# A nanobody against the helices and strand edge of a vigilin-like protein

An isoleucine on one of the helices is the landmark of this site on a vigilin-like protein from bony vertebrates. It offers a hydrophobic surface, with arginines nearby and the edge of a β-strand alongside.

Target sequence: ENERTKDLIVEQRFHRTIIGQKGEKIKEVRDKFPEVIINFPDPSQKSDIVQLRGPKNEVEKCAKFLQKIIADLIENSFSLSVPIFKQFHKNIIGKGGANIKKVRL

Starting nanobody (VHH): QVQLVESGGGLVQAGGSLRLSCAVSGRTFRINAMGWFRQAPGKEREFVATIRWSDGSTLYADSVKGRFTISRDTAKNMVFLQMNSLKIEDTALYYCAVLSNSYIDKDLLEYLIDYWGQGTQVTVSS

A model of the two together, with the target as the first chain:
């Protein structure tokens, strides 16, 4: 059967987080897209490329799902560095924080 | 559909040896690595050894290093575990595993396994 491959650029620091402590996050993705193989590079290599293989339509859907997870990870990491100041700086934090929140999907 | 069949388990005295075999059948599946895990009664399943299919590079749990040797036959889609100097604590149900993922990490490998065998019992007596 014809195989479709799509490469996602995912910073290596997020690979472990996407998998989850006991594989719970990657299990969710694999359950939704059972025909898609999600290949993370060996941790010893300096690679940000996560490869998806499977039926074209399922690969595209899985890619979008993973990209949403990744976007949430990036947003939450940046939000953790900002939220202390929201309590004390009404519109100043809104200027920076609003831009960050608009990136969140 | 992929099916894994383990063999070679049994009862052996401490200090003895056993050789486990695992065959993969029903191929529509690419193998990047195969390995062995084990589960003793009342304990969580633990990593034993893995071998990368492309170059034969190996990784072992500290508890078996120097005593166990994993090997492969890529033509027959088989993996083997030679177990020497067996100890009572090696008693467990030993599972064969197939991995399509390139991510080999002792802590997370278990959660990336695509197919598991039914297991073969190894019992080490004093």
């Amino acid at each position: 059967e014809n195989e479709r491959t799509k490469d996602l650029i995912v910073e290596q620091r997020f690979h472990r987080t996407i998998i989850g402590q006991k594989g719970e996050k990657i299990k969710e993705v694999r359950d939704k897209f059972p025909e898609v193989i999600i290949n993370f590079p060996d941790p010893s290599q300096k690679s940000d490329i996560v490869q998806l293989r499977g039926p074209k339509n399922e690969v595209e859907k899985c890619a979008k799902f993973l990209q949403k997870i990744i976007a949430d990870l990036i947003e939450n990491s940046f939000s953790l560095s900002v939220p202390i100041f929201k309590q004390f700086h009404k519109n100043i934090i809104g200027k920076g924080g609003a831009n960050i929140k608009k990136v969140r999907l | 559909q992929v099916q894994l069949v383990e063999s070679g388990g049994g009862l052996v005295q401490a200090g003895g040896s056993l050789r486990l075999s695992c065959a993969v059948s029903g191929r529509t599946f690419r193998i990047n690595a195969m390995g062995w895990f084990r589960q003793a009664p009342g304990k969580e399943r633990e990593f034993v050894a893995t071998i990368r299919w492309s170059d034969g590079s190996t990784l072992y749990a500290d508890s078996v290093k120097g005593r166990f040797t994993i090997s492969r036959d890529t033509a027959k889609n088989m993996v083997f575990l030679q177990m020497n100097s067996l100890k009572i604590e090696d008693t467990a149900l030993y599972y064969c595993a197939v991995l399509s993922n390139s991510y080999i990490d002792k802590d997370l490998l278990e959660y990336l396994i695509d197919y598991w065998g039914q297991g073969t019992q190894v019992t080490v007596s004093s």

Both chains are numbered sequentially, without an antibody numbering scheme. All structures and outcomes here were computed, and none was tested by experiment.

That isoleucine is the target's Ile19. In the starting model, the binder's CDR3 packed against it through Tyr103, Leu108 and Leu112, while binder residues 101 to 103 ran along the target's Ile38, Asn39 and Phe40. Salt bridges reached the target's Arg16, Arg30 and Asp42. Each step edited the best design so far and was compared with it.

## The helix face and the strand edge

In step 1, editing the binder's Leu108 to Asn made it bind worse, by prediction. This CDR3 leucine had rested on the target's Arg16 and Ile19, and the variant could not be placed reliably. A polar amide was probably a poor cover for an isoleucine and the hydrocarbon stem of an arginine. Leu108 stayed.

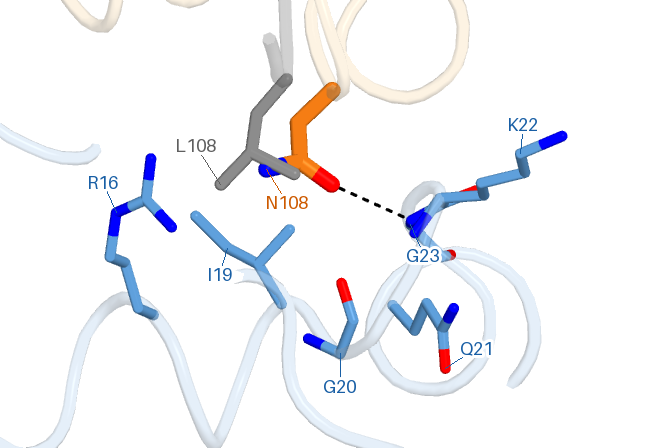
Leu108 to Asn near target Arg16, Ile19 and Gln21, with the old side chain gray, the new one orange and target residues blue. Dashes in these pictures mark polar contacts in a single prediction; a bond that most other predictions lack is treated as absent in the text.

Step 2 combined Arg52 to Asn with Tyr111 to Ala, and the binder was now expected to bind less readily. Arg52, in CDR2, had formed a salt bridge with the target's Asp42, while Tyr111, in CDR3, had lain against its Lys22 and Gly23. No dependable binding mode emerged. Losing the charge, the ring or both could have been responsible, and neither edit was kept.

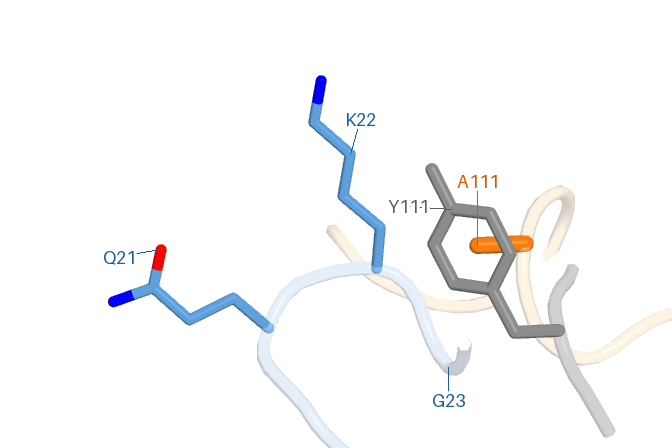
Tyr111 to Ala beside target Gln21, Lys22 and Gly23.

Step 3, Tyr103 to Ile, underperformed the starting design in the predictions. The binder's tyrosine had packed against the target's Ile19, Phe40 and Pro43, with a backbone hydrogen bond to Phe40. With isoleucine, the placement became uncertain. A short, branched side chain presumably could not span the same surface as a flat ring, so the edit was dropped.

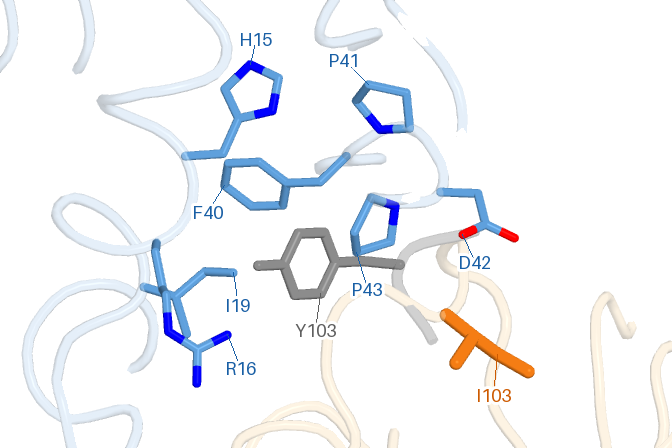
Tyr103 to Ile, overlaid on the earlier pose, among target Ile19, Phe40 and Pro43.

In step 4, Ser102 to Asp made predicted binding far better. The binder's serine had hydrogen-bonded to the target's Asn39 and touched Pro41. Aspartate preserved those interactions, packed on Asn39 too, and added backbone hydrogen bonds with the target's Phe40 and Asp42. The binder's Arg52 also settled against Asp42. A carboxylate is a good acceptor for an asparagine amide, and it may have held the loop in closer register with the target backbone. This became the best design so far.

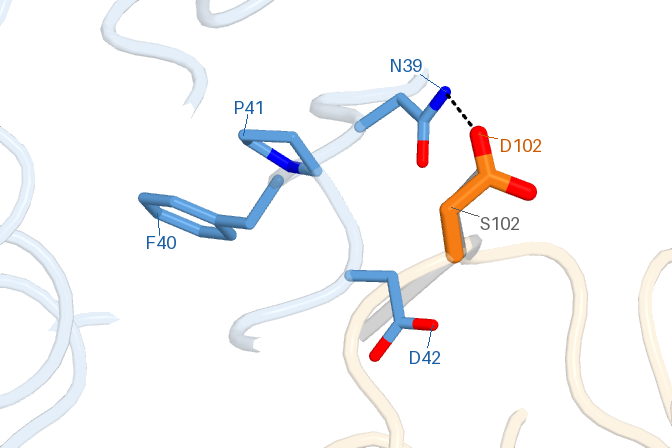
Ser102 to Asp alongside target Asn39, Phe40, Pro41 and Asp42.

## Along the CDR3 loop

Step 5 paired Tyr103 to Arg with Asp107 to Ser, after which the binder was predicted to bind far less readily. It gave up both the ring on the target's Ile19, Phe40 and Pro43 and a salt bridge to Arg16, and it had no convincing position on the target. A positive charge on that hydrophobic patch seemed unfavorable, though the pair could not show which edit cost more. Both were discarded.

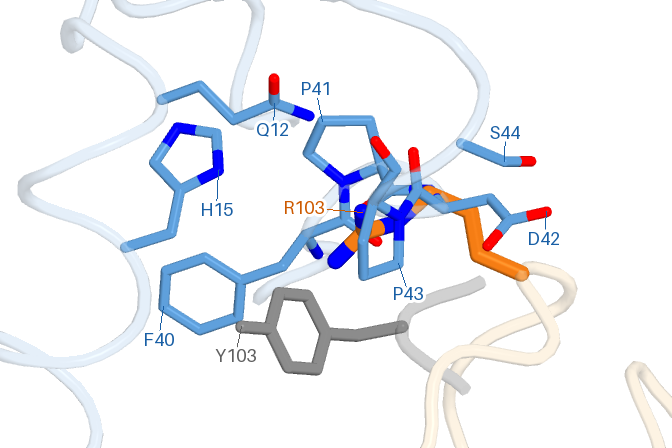
Tyr103 to Arg, overlaid on the earlier pose, near target His15, Phe40 and Pro43.

Step 6, Leu112 to Met, fell far below the best design so far in the calculations. The binder's leucine had packed on the target's Ile19, and the methionine version gave no trustworthy complex. Both side chains are hydrophobic, and the contacts did not explain so large a drop. Leucine remained for the next step.

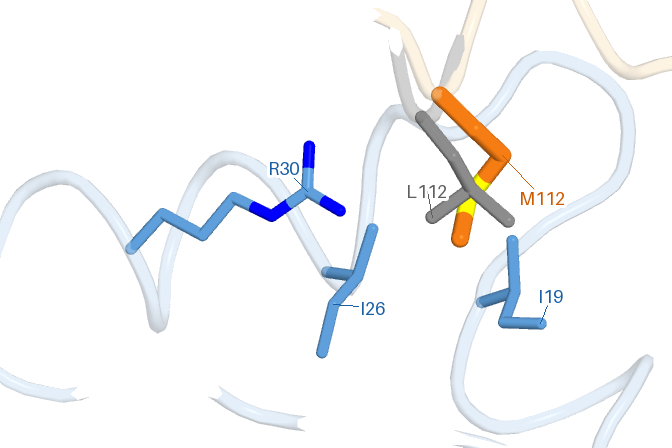
Leu112 to Met near target Ile19, Ile26 and Arg30.

In step 7, Asn101 to Tyr made the modelled binding far worse. The binder's asparagine had hydrogen-bonded to the backbone of the target's Ile38 and Phe40 while resting on Asn39. A small amide can both donate and accept hydrogen bonds along a strand edge, a geometry that a bulky phenol probably could not reproduce. The variant's placement was unreliable, and Asn101 stayed.

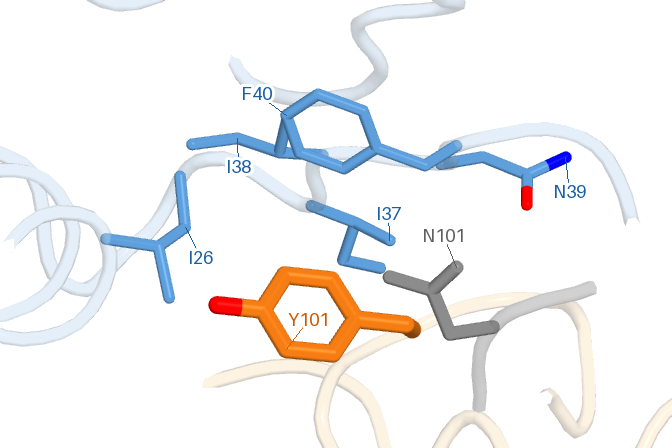
Asn101 to Tyr beside target Ile38, Asn39 and Phe40.

With Ser100 to Phe in step 8, the binder was expected to bind far less readily. Its serine had only grazed the target's Ile37, whereas the new ring packed on it, as did Phe29 from CDR1. The binder's Arg30 also no longer sat near the like-charged Arg53 of the target. Against these apparent gains, the binder's Arg52 lost its packing on the target's Asp42. The extra bulk may have shifted the loops, but the contacts hardly accounted for the size of the loss. The edit was dropped.

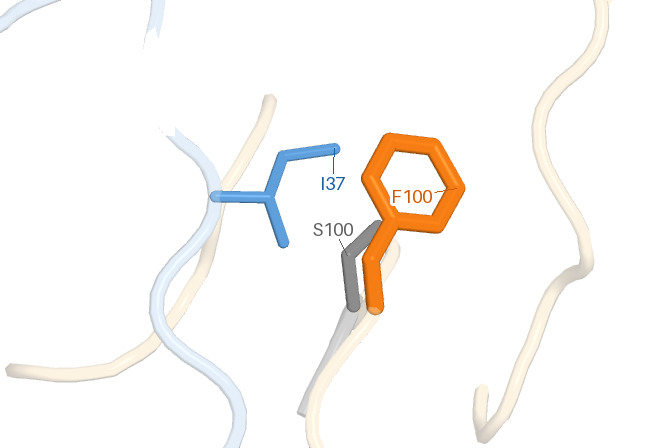
Ser100 to Phe next to target Ile37.

Step 9, Asp107 to Gln, ranked far behind the best design so far in predicted binding. The binder's aspartate had formed a salt bridge with the target's Arg16, and no clear binding mode survived the edit. Glutamine can hydrogen-bond but is neutral, which suggested that the charge mattered here. Asp107 was retained.

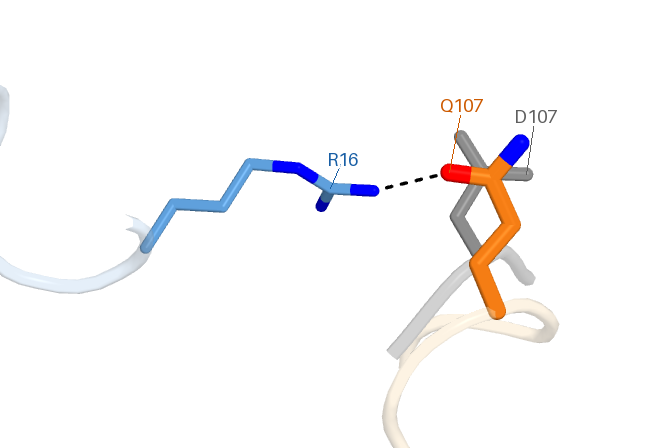
Asp107 to Gln near target Arg16.

In step 10, Tyr111 to Asp together with Leu112 to Met made predicted binding far worse. The original binder residues had covered the target's Lys22, Gly23 and Ile19, and the variant could not be positioned with confidence. An aspartate near a lysine might look attractive, but it offers little packing surface. Since Met112 alone had already done badly on this design, the aspartate's share was unknown. Neither edit was kept.

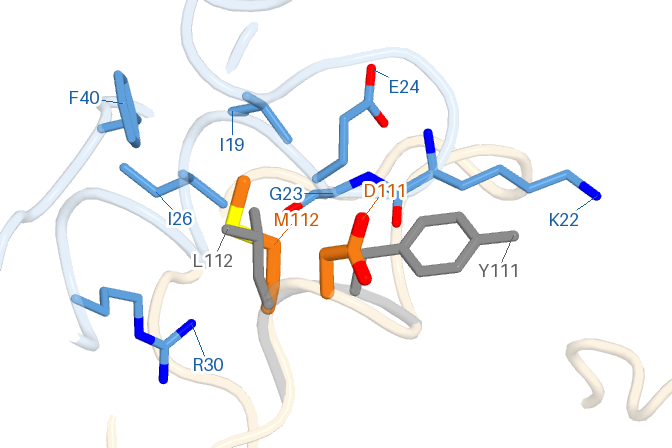
Tyr111 to Asp and Leu112 to Met, overlaid on the earlier pose, near target Ile19, Lys22 and Gly23.

After Ile104 to Ala in step 11, the binder was computed to bind far less readily. Its isoleucine had merely brushed the target's Asp42 and Pro43, yet the alanine version had no dependable placement. Such light contact did not explain the result; perhaps Ile104 supported the shape of CDR3 itself. It stayed.

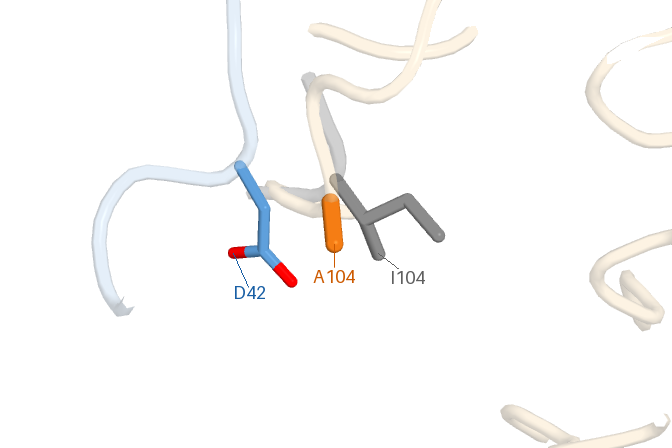
Ile104 to Ala near target Asp42.

Step 12, Leu108 to Ser, heavily underperformed the best design so far in the predictions. Where the binder's leucine had packed on the target's Arg16 and Ile19, serine only skimmed Arg16 and no longer reached Ile19. Together with the earlier asparagine, this pointed to a need for hydrophobic bulk at 108. Leucine was kept.

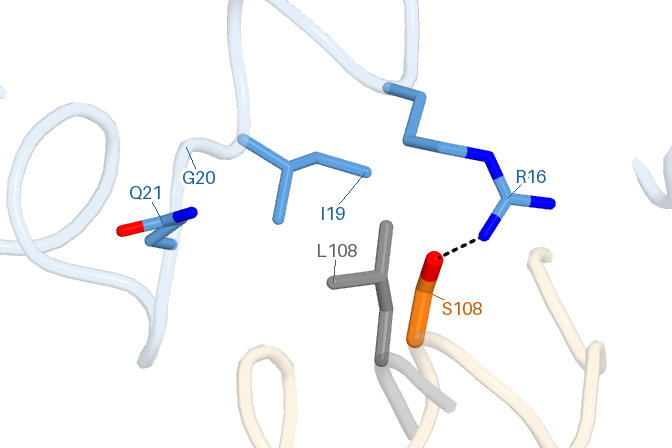
Leu108 to Ser beside target Arg16 and Ile19.

In step 13, Asp105 to Leu with Asp114 to Asn made the expected binding far worse. These binder aspartates had paired with the target's Arg16 and Arg30, respectively, and without them the complex was poorly defined. Removing negative charge opposite the arginines was a likely cause, but the two edits could not be weighed separately. Both were discarded.

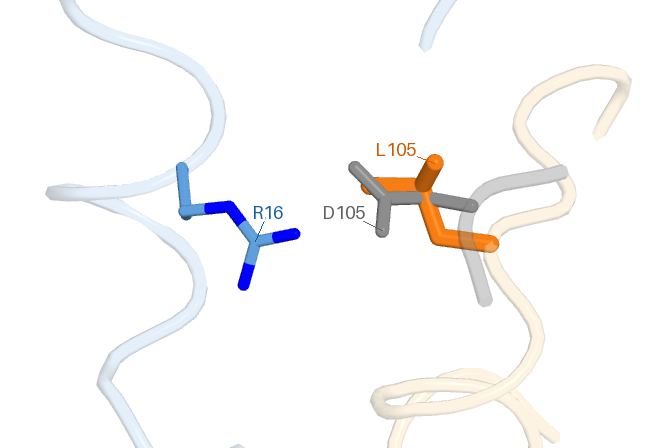
Asp105 to Leu near target Arg16.

## The rings and aliphatic side chains facing the helices

With Tyr103 to Phe in step 14, the binder was predicted to bind more readily. The phenylalanine kept the packing on the target's Ile19, Phe40 and Pro43 and the backbone hydrogen bond with Phe40, and it also packed against Arg16. Unlike isoleucine or arginine, it preserved the aromatic ring, and shedding the hydroxyl may have let that ring sit more comfortably in largely nonpolar surroundings. Phe103 joined Asp102 in the best design so far.

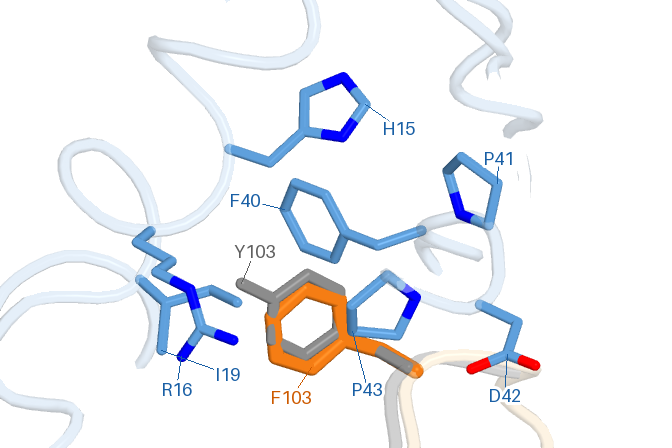
Tyr103 to Phe among target Arg16, Ile19, Phe40 and Pro43.

Step 15, Asp102 to Gly plus Leu108 to Thr, came out far below that design in the calculations. The binder's Asp102 had been bonded to the target's Asn39, Phe40 and Asp42, and Leu108 by then touched Arg16, Ile19 and Gln21. The variant found no reliable position. Glycine could have loosened the loop, and threonine could have covered too little of the helix, but neither effect was isolated. Both edits were dropped.

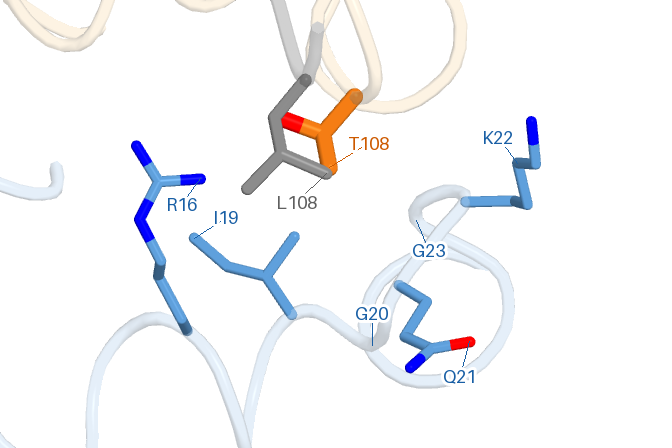
Leu108 to Thr beside target Arg16, Ile19 and Gln21.

In step 16, Tyr111 to Phe made no real difference to predicted binding. Either ring on the binder packed against the target's Lys22 and Gly23, and the backbone hydrogen bond to the target's Arg30 persisted. The hydroxyl apparently contributed little. With no clear gain, Tyr111 stayed.

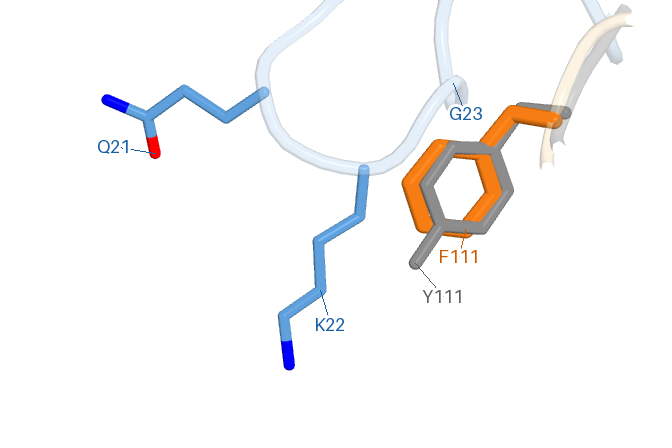
Tyr111 to Phe against target Gln21, Lys22 and Gly23.

Step 17 combined Phe29 to Ser with Leu112 to Met, and the binder was now expected to bind more readily. Position 29, in CDR1, made no consistent target contact before or after. Met112 still packed on the target's Ile19, but lacked the leucine's contact with Ile26 and its backbone hydrogen bond to the target's Arg30. The binder's Tyr111 lost its bond to that arginine too, while the binder's own Arg30 gained packing on the target's Ile37.

These contacts did not readily explain the gain. Met112 had fared badly before Ser29 and Phe103 were present, so its effect may have depended on context, and Ser29 was never tried alone. Both edits were carried forward as a pair.

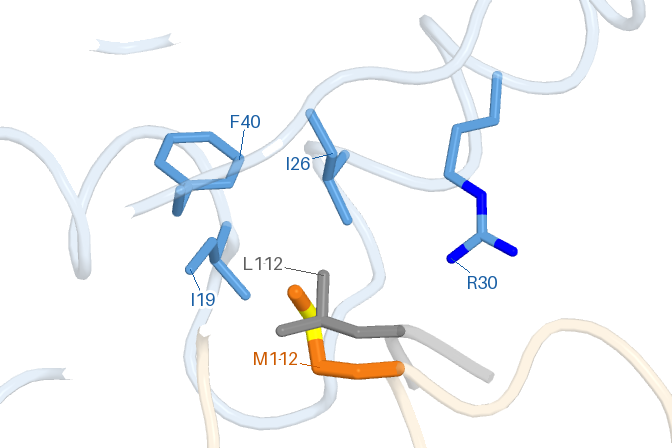
Leu112 to Met near target Ile19, Ile26, Arg30 and Phe40.

## The charged rim

Step 18, Asp105 to Glu, roughly matched the best design so far in the predictions. The binder's glutamate maintained the salt bridge with the target's Arg16 and also touched Pro43, while Leu108 regained packing on Arg16. The position seemed to accept either acid, and the added contacts brought no evident benefit. Asp105 remained.

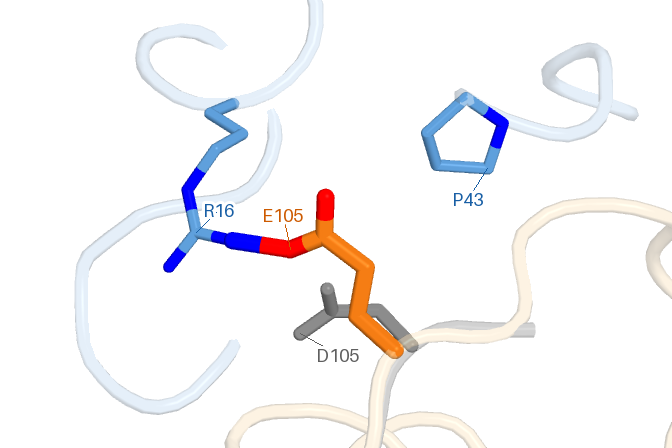
Asp105 to Glu near target Arg16 and Pro43.

In step 19, Arg52 to Tyr made the modelled binding far worse. The binder's arginine had both packed on the target's Asp42 and formed a salt bridge with it, and the tyrosine version could not be placed convincingly. Tyrosine supplies bulk but no positive charge, so the lost ion pair was the likely cause, consistent with the earlier variant carrying Asn52. Arg52 stayed.

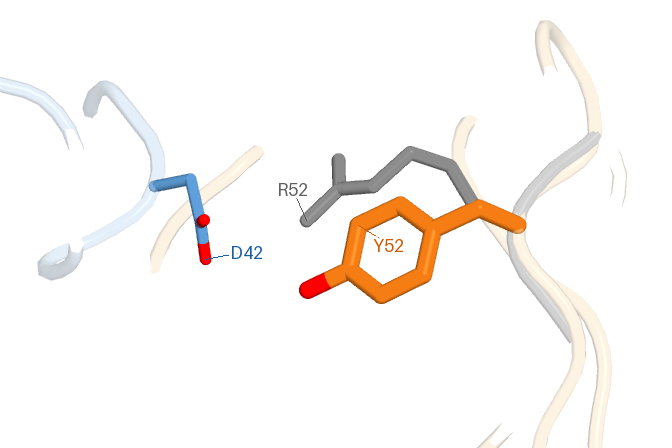
Arg52 to Tyr, overlaid on the earlier pose, near target Asp42.

## What this target wants from a binder

The best design overall came from step 17 and carried Phe29 to Ser, Ser102 to Asp, Tyr103 to Phe and Leu112 to Met. It was predicted to bind far better than the start, with a confidently modelled interface.

Final sequence: QVQLVESGGGLVQAGGSLRLSCAVSGRTSRINAMGWFRQAPGKEREFVATIRWSDGSTLYADSVKGRFTISRDTAKNMVFLQMNSLKIEDTALYYCAVLSNDFIDKDLLEYMIDYWGQGTQVTVSS

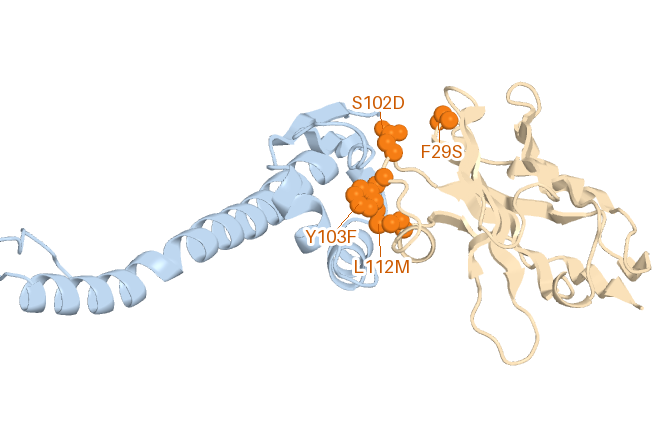
The whole final complex, with the target pale blue, the binder pale orange and side chains that differ from the start as orange spheres.

The predictions favored small hydrogen-bonding side chains along the target's stretch from Ile38 to Asp42: Asn at binder position 101 and Asp at 102, the edit behind the largest gain. Around the target's Ile19 they favored hydrophobic cover, with Phe at 103 and Leu at 108. Met at 112 was favored only in a design that also had Ser29 and Phe103. Against the target's Lys22, either Tyr or Phe served at 111.

At the rim, the predictions favored complementary charges: binder Arg52 opposite the target's Asp42, and Asp107 plus either acid at 105 near its Arg16. The final model also paired binder Asp114 with the target's Arg30, and binder Arg27 and Arg30 with the target's Glu3, though none of these was edited alone.

The predictions argued against large rings at binder positions 100 and 101, nonaromatic residues at 103, small polar residues at 108, and neutralizing Arg52 or Asp107. They also disfavored trimming Ile104 to alanine, even though it hardly touched the target.